# Substitutions in a minibinder against an arsenate reductase family protein

The target is an arsenate reductase family protein from Bacillota.

Target sequence: MKTLFICYPKCSTCQKAKKHLIEAAVEFEEQHIVNSTPTSEQLKKYHEMSGLPLKRLFNTSGNSYKALNLKDKFDSLSDQEAYDLLASDGMLIKRPILVLENQVFFGYNKDQWPQ

Starting binder sequence: GEEEEIEEMLKEGESNLDGDTEADKIAKKYYEEAKKEGSKKKMKEIYDIYEGYSQNEDEISLEEFEKLLKEVINQ

Backbone model:
Amino acid sequence: MKTLFICYPKCSTCQKAKKHLIEAAVEFEEQHIVNSTPTSEQLKKYHEMSGLPLKRLFNTSGNSYKALNLKDKFDSLSDQEAYDLLASDGMLIKRPILVLENQVFFGYNKDQWPQ
Amino acid sequence: GEEEEIEEMLKEGESNLDGDTEADKIAKKYYEEAKKEGSKKKMKEIYDIYEGYSQNEDEISLEEFEKLLKEVINQ
């Protein structure tokens, strides 16, 4: 199963993450998080494979997230509502996403990614 | 405790500050200043601002980013 790297190319975190994968000789496919946003079904799968709390899937520092005004009411979202929101606007999604065979990462962590 | 959680979070991300961009160098400068003060709260705030900028560079200018970091140090 080929590694999938889902990113926003203008984001420097994503640029560093891509350099990391190239230097580690990881073979990957690249997907644009805005032009080819993951579906709700894919996001559910990635969330489950990540083991993260639901909020960690969101780009909470971005303008799209701030415009949702979820500060005090995030916990009232169902999981499915969250996946639908993320799928509706790729700028809401924490990036990059690295999809491995048995694990998914949201955000770049130099020490935890494949070396 | 809370301090141990902050320390573990910072250890997970500190190596990201060793990059070569202007934002990396600026963030490293202020992060090291907070570390010399012994303020883990300031270290965490600086790292959070850096991560947010690195995700959203087309929404926040480098000048605004540095101003936010200066505000943390000058608390």

All structures and binding effects described here are computed predictions, and none is an experimental measurement.

## Binder helices 1 and 3

The first mutant carries N16S in helix 1 of the binder. The starting design has no reliable placement on the target, so N16 has no contacts that can be assigned. Predicted binding is about the same, and the starting design remains the running best. With the smaller serine, the binder still lacks a defined position.

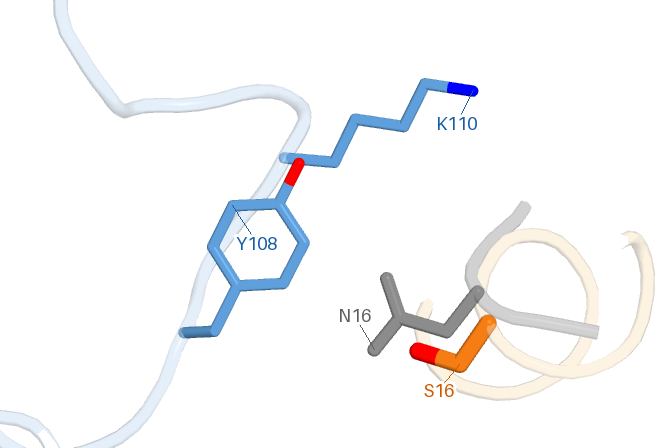
Binder substitution N16S near target Y108 and K110, with the old side chain in gray, the new one in orange and target residues in blue. Only one of the repeated predictions is pictured each time, with dashes for its possible hydrogen bonds; the description keeps to bonds found in a majority of the models.

E51D shortens an acidic side chain in binder helix 3, again at a position with no assignable partner. Computed binding is essentially unchanged, and the substitution is not kept. The complex remains too uncertain to show whether the reach of this carboxylate matters.

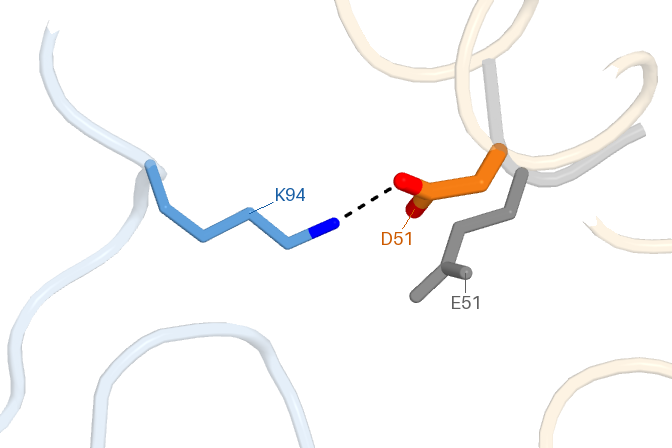
Binder substitution E51D, shown with target K94.

K11E reverses a charge in binder helix 1, where the contacts of the lysine are likewise unknown. The predicted effect is neutral, so K11 stays. The glutamate leaves the binder without a settled orientation on the target.

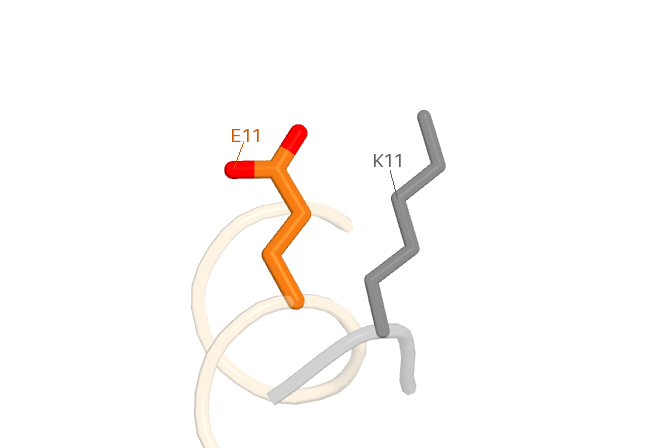
Binder substitution K11E, with no target residue close enough to be drawn.

## Helix 3 and the loop that follows it

E57P replaces a glutamate in the binder loop after helix 3, a residue with no dependable contacts in the starting design. The mutant is predicted to bind more tightly and becomes the running best. The binder now has a defined placement, with P57 resting against target K10 and C11. Proline restricts the backbone and offers a small nonpolar surface, so it may both shape the loop and help seat it on the target.

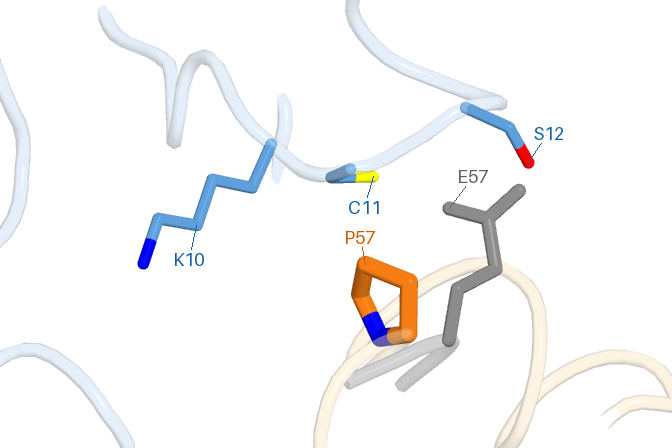
Binder substitution E57P beside target K10, C11 and S12.

G52A/Q55N alters two positions in binder helix 3. G52 only grazes target S61, whereas Q55 lies against target R95 and is hydrogen bonded to it through both backbone and side-chain groups. Predicted binding is much weaker, and the pair is dropped. The binder can no longer be placed reliably. Asparagine may be too short to maintain the bonds to R95, or the alanine methyl may crowd S61, but this mutant cannot separate the two effects.

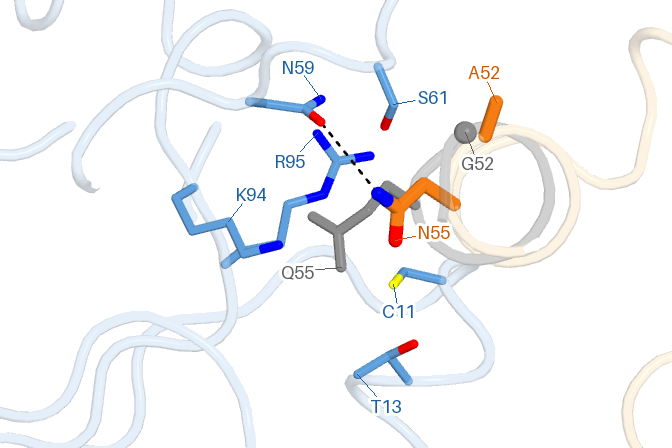
Binder substitutions G52A/Q55N with target C11, T13, N59, S61, K94 and R95.

D58Y puts an aromatic ring in the binder loop, where D58 forms a salt bridge with target K10. Computed binding goes down, so D58 is retained. The tyrosine mutant has no well-defined position on the target. A neutral ring cannot replace the charge pairing with K10, which suggests that this pairing helps anchor the loop.

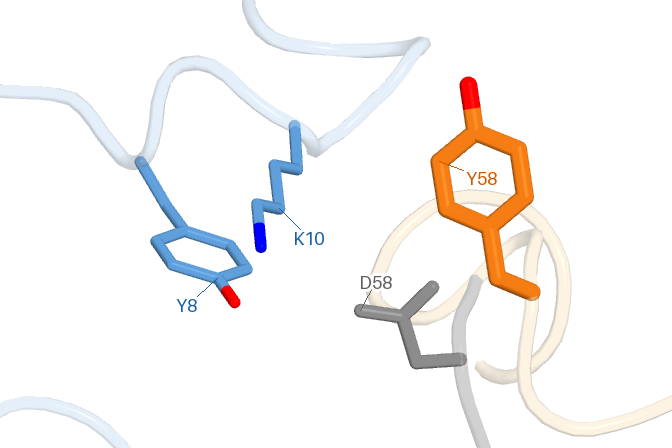
Binder substitution D58Y near target Y8 and K10.

## Glycine positions in helices 1 and 3

G13L adds a large nonpolar side chain to binder helix 1, at a glycine with no consistent target contact. The substitution is computed to be strongly favorable and joins E57P in the running best. L13 makes no consistent contact either, but its neighbors gain some. Binder E12 forms a salt bridge with target K94, while binder S15 settles against target N109 and hydrogen bonds to the backbone of target K110. Leucine favors a helix far more than glycine does, so the likely explanation is a steadier helix 1 that presents these residues better.

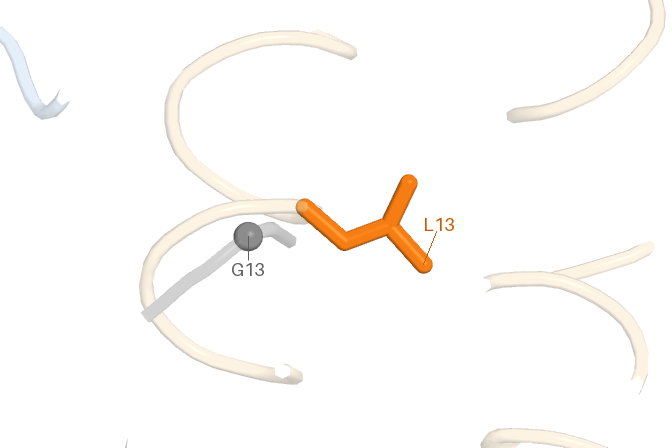
Binder substitution G13L, with no target residue within drawing distance.

G52P changes the helix 3 glycine that brushes target S61. The predicted effect is strongly negative, and the glycine stays. With proline, the binder loses its defined placement. Proline lacks the backbone amide hydrogen that a helix uses and may distort this segment. Together with the earlier mutant containing G52A, the result is also compatible with there being little room for a side chain here.

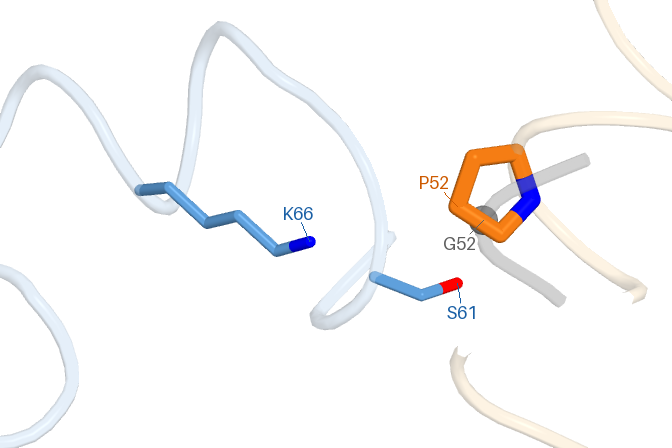
Binder substitution G52P with target S61 and K66.

## The rim of the interface and the outer helices

E8D shortens a helix 1 glutamate that has only marginal contact with target R56 and Q112. This mutant is predicted to bind more weakly and is set aside. D8 does form a salt bridge with R56, but binder E12 loses its own bridge to that arginine. Binder D48 and Q55 gain hydrogen bonds to target S61 and N59, respectively, while the bonds from Q55 to the target R95 backbone and from binder N56 to N59 disappear. The new salt bridge appears to come at the expense of a better overall arrangement.

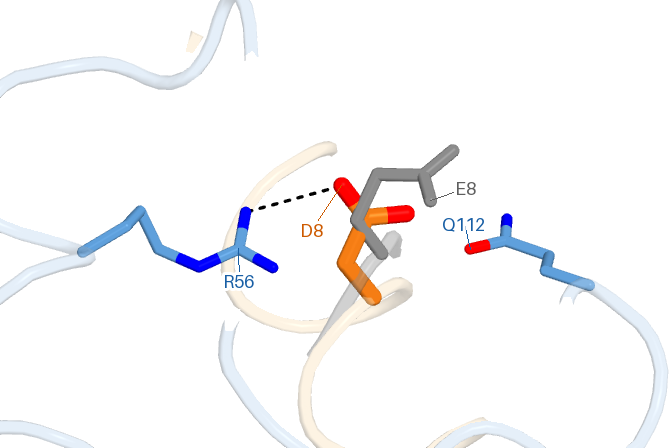
Binder substitution E8D beside target R56 and Q112.

E33K/E71K reverses charges in binder helices 2 and 4, where neither glutamate has a persistent target contact. Computed binding goes up, and both substitutions are carried forward. The lysines also make no lasting contact. Elsewhere, the binder G52 backbone gains a hydrogen bond to target S61, while packing is lost between binder S15 and target N109 and between binder P57 and target C11. These shifts do not clearly explain the gain. Reducing the binder's large negative charge may help, but neither substitution can be credited alone.

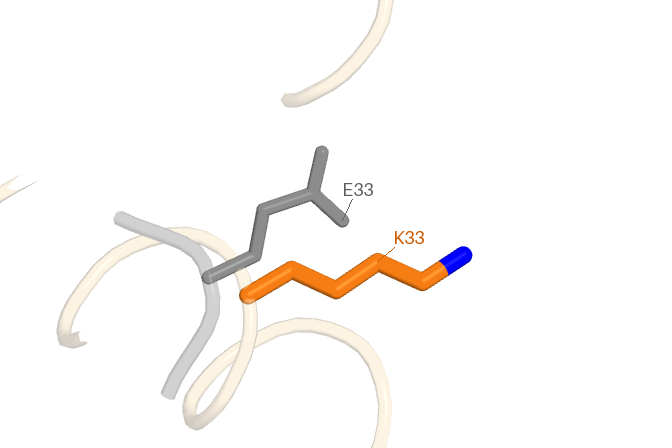
Binder substitution E33K, with no target residue near enough to appear.

## Polar contacts at binder positions 15, 55 and 59

Q55I places a branched nonpolar side chain in helix 3. In the running best, Q55 lies against target N59 and R95 and shares hydrogen bonds with R95 that involve the backbone of each residue. The substitution is computed to be highly unfavorable and is rejected. I55 still touches R95, but those hydrogen bonds are gone. Helix 1 contacts also rearrange: binder M9 leaves target R56, and binder N16 trades target T13 for the backbone of target Y108. Packing alone seems insufficient at position 55, which probably needs both the reach and the amide of glutamine.

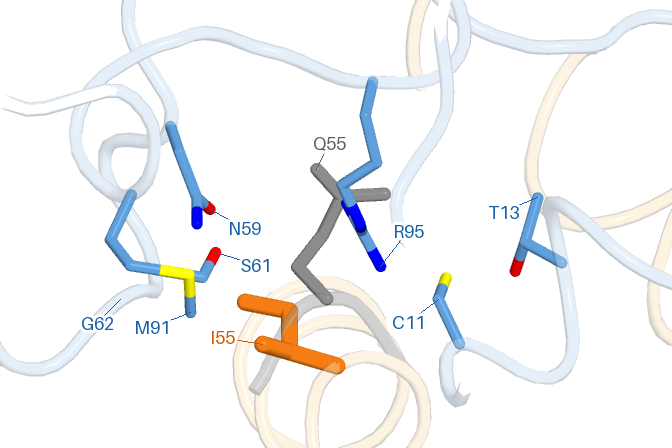
Binder substitution Q55I among target residues including N59, S61, M91 and R95.

S15E/E59D changes helix 1 and the loop together. Binder S15 hydrogen bonds to the backbone of target K110, and binder E59 rests on target N63 and bonds to its backbone. Computed binding goes down sharply, and neither substitution is kept. D59 preserves the N63 contacts and adds a bond to its side chain, whereas E15 sits near the like charge of target D111. Binder K11 gains a salt bridge to D111, but binder D18 loses its bridge to K110 and binder N16 separates from target T13. Repulsion at E15 is a plausible cause, although it is not tested alone.

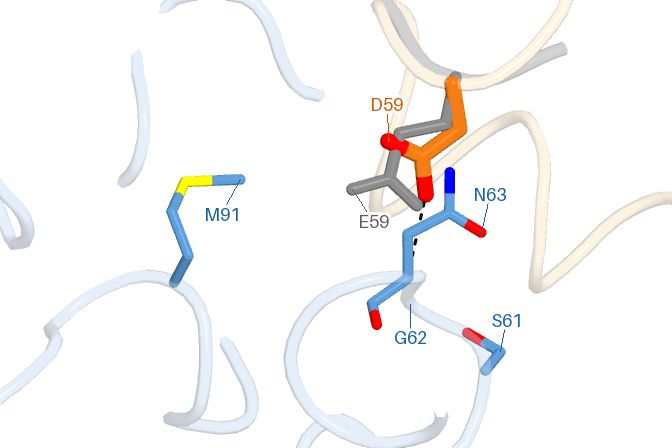
Binder substitution E59D with target S61, G62, N63 and M91.

Q55K/E59Y replaces the binder glutamine that contacts target N59 and R95, along with the glutamate that contacts target N63. The mutant is predicted to bind far more weakly, leaving the running best unchanged. No trustworthy placement remains from which to read contacts. Lysine would bring a positive charge near R95, and tyrosine may fit poorly beside N63. Either could be responsible, though the result agrees with the other mutants that remove Q55.

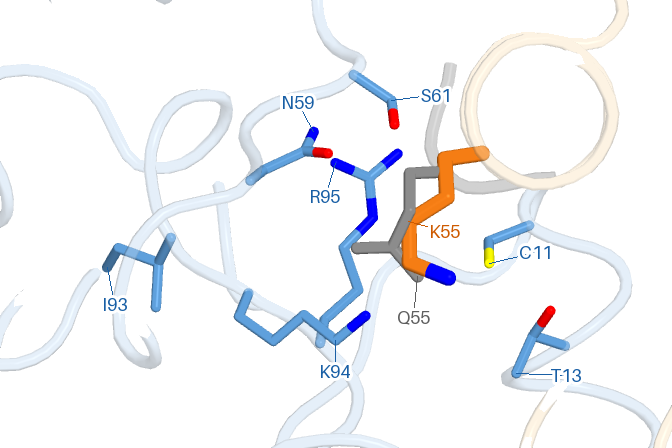
Binder substitution Q55K among target residues including N59, I93, K94 and R95.

## Helix 1 near target P53 and R56

E5H changes a glutamate near the start of binder helix 1 that only skims target P53 and R56. Predicted binding is stronger, and E5H enters the running best. H5 packs against P53, and binder S15 regains its contact with target N109. Binder N16 moves from target T13 to the target Y108 backbone, and the backbone hydrogen bond to target S61 passes from binder G52 to D48. The flat histidine ring probably suits the proline surface better than a flexible, charged glutamate does.

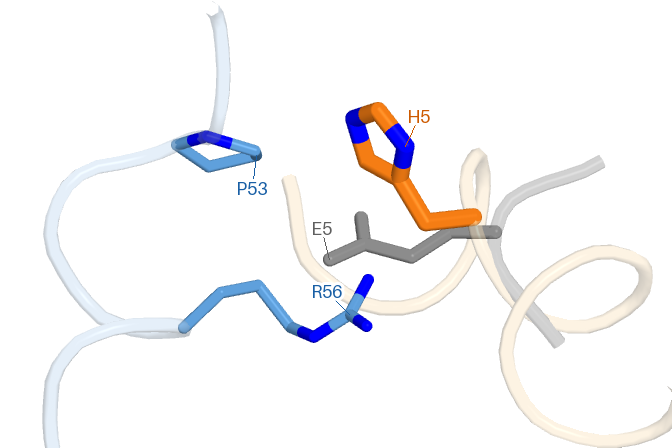
Binder substitution E5H next to target P53 and R56.

E12D removes one methylene from the binder glutamate that forms salt bridges with target R56 and K94. The predicted effect is large and negative, so E12 is retained. D12 bridges neither residue and has only a glancing contact with target N109. The helix 1 contacts of H5, S15 and N16 gained with E5H are also lost, although binder S54 adds hydrogen bonds to target S12 and T13. Because the charge is unchanged, the result points to side-chain length as the requirement.

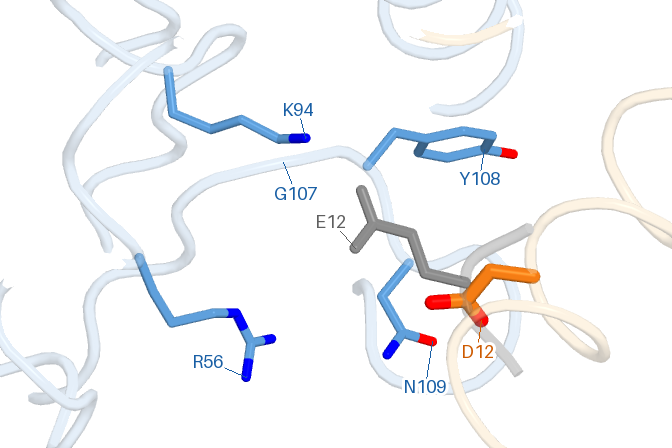
Binder substitution E12D with target R56, K94, G107, Y108 and N109.

## Acidic positions in helices 4 and 3

E64K reverses a charge in binder helix 4, at a residue with no stable target contact. Computed binding holds about level, and the substitution is not adopted. K64 also has no regular partner on the target. Comparison with E33K/E71K suggests that making the binder less negative does not automatically help.

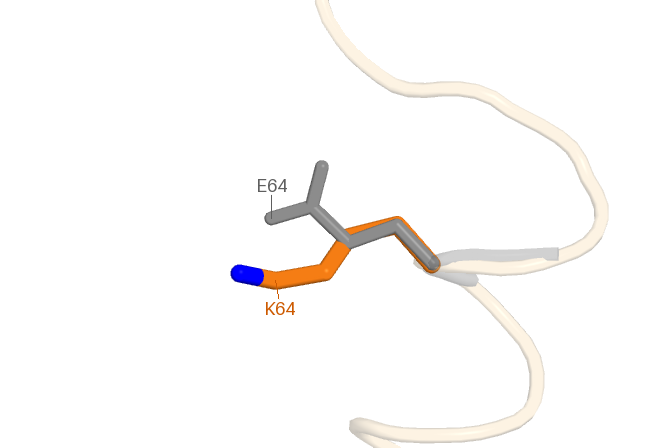
Binder substitution E64K, with no target residue close enough to show.

D48L replaces the helix 3 aspartate whose backbone hydrogen bonds to target S61. Predicted binding is far weaker, and D48 stays. L48 makes only slight contact with S61. Binder P57 loses its packing on target C11, binder N16 shifts from target Y108 back to T13, and binder S15 gains packing on target Y108 and K110. Since the original bond uses the backbone, the side chain probably acts indirectly, perhaps by changing how helix 3 sits against this polar target loop.

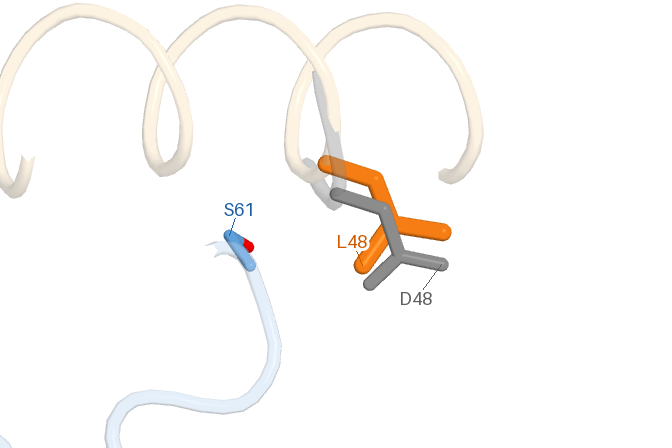
Binder substitution D48L beside target S61.

## Binder positions 8 and 11 on helix 1

E8K reverses the charge of a binder residue that lightly touches target R56. The substitution is computed to be markedly unfavorable and is discarded. K8 also touches R56 only lightly, and binder E59, in the loop, loses a hydrogen bond to target N63. The contacts say little about so large an effect, though repulsion between lysine and R56 is plausible. Taken with E8D, the result suggests that both the charge and the length of glutamate suit this position.

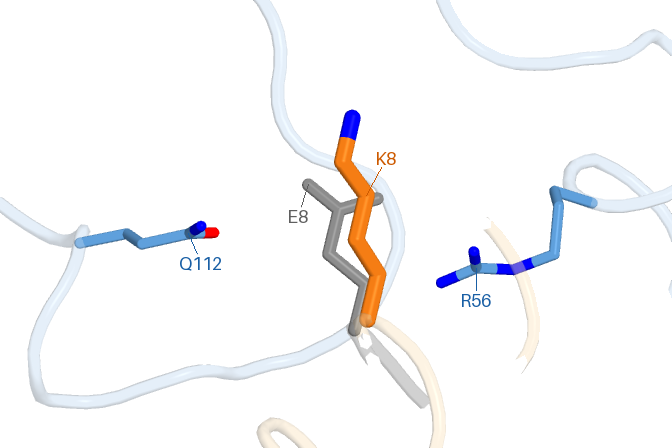
Binder substitution E8K near target R56 and Q112.

K11N replaces a binder lysine that just reaches target N109. Computed binding goes down, so the lysine is kept. N11 has the same marginal contact, and the interface offers no direct explanation. Asparagine is a poorer helix former than lysine or glutamate, which would fit the neutral K11E result, although that mutant has no defined placement and makes a weak comparison.

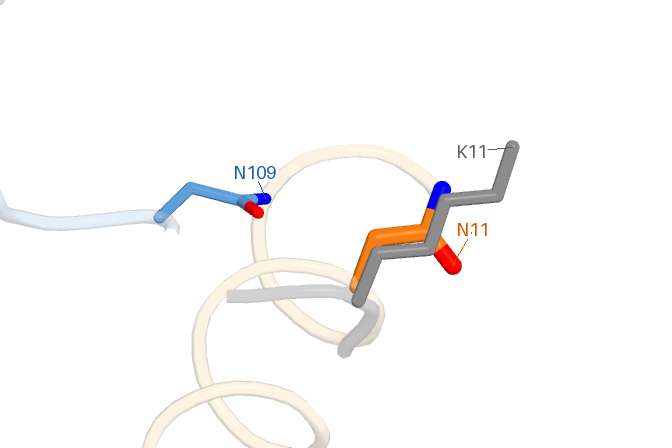
Binder substitution K11N with target N109.

## The interface as a whole

The best design overall is E5H/G13L/E33K/E57P/E71K. It is predicted to bind far more tightly than the starting design, and its interface is modelled with confidence.

Final binder sequence: GEEEHIEEMLKELESNLDGDTEADKIAKKYYEKAKKEGSKKKMKEIYDIYEGYSQNPDEISLEEFEKLLKKVINQ

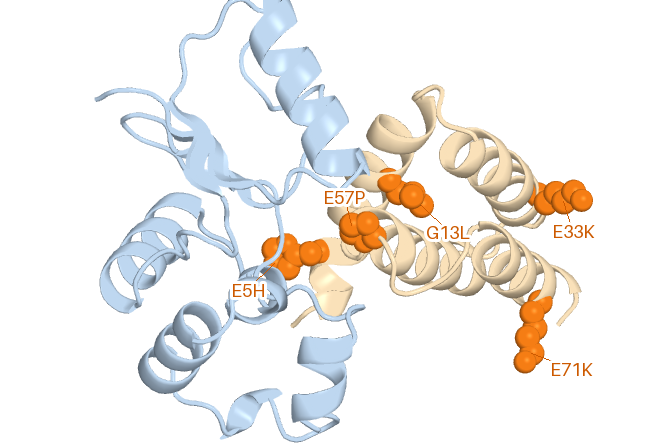
The final complex, with the target in pale blue, the binder in pale orange and the side chains that differ from the start as orange spheres.

The predictions favor a largely polar binder that meets the target's basic residues with well-placed carboxylates. Binder position 12 needs the reach of glutamate to bridge target R56 and K94, and aspartate at position 58 suits target K10. Binder D18, D24 and E51 pair with target K110, K16 and K94, respectively, although none of these is varied in a design with a defined placement.

Hydrogen bonds carry much of the rest. Glutamine is favored at binder position 55 against target R95, and the small, neutral S15 fits beside target N109 and K110. Binder D48 and G52 are best left in place near target S61. In the final model, binder N16 and Y50 also bond to target K16, Y47 to target K94, S54 to target S12 and T13, N56 to target N59, and E59 to target N63. Compact rings are favored for packing, with binder H5 on target P53 and binder P57 on target Y8, K10 and C11. Leucine at binder position 13 is strongly favored without a steady contact of its own, probably because it supports helix 1.

The predictions argue against shortening binder E8 or E12, placing a positive charge at position 8, putting proline at position 52, or exchanging the polar residues at 48, 55 and 58 for nonpolar or aromatic ones. Asparagine at position 11 is also disfavored, as, less certainly, is an acid at position 15 near target D111. An added salt bridge or hydrogen bond does not ensure stronger predicted binding when existing contacts are lost with it.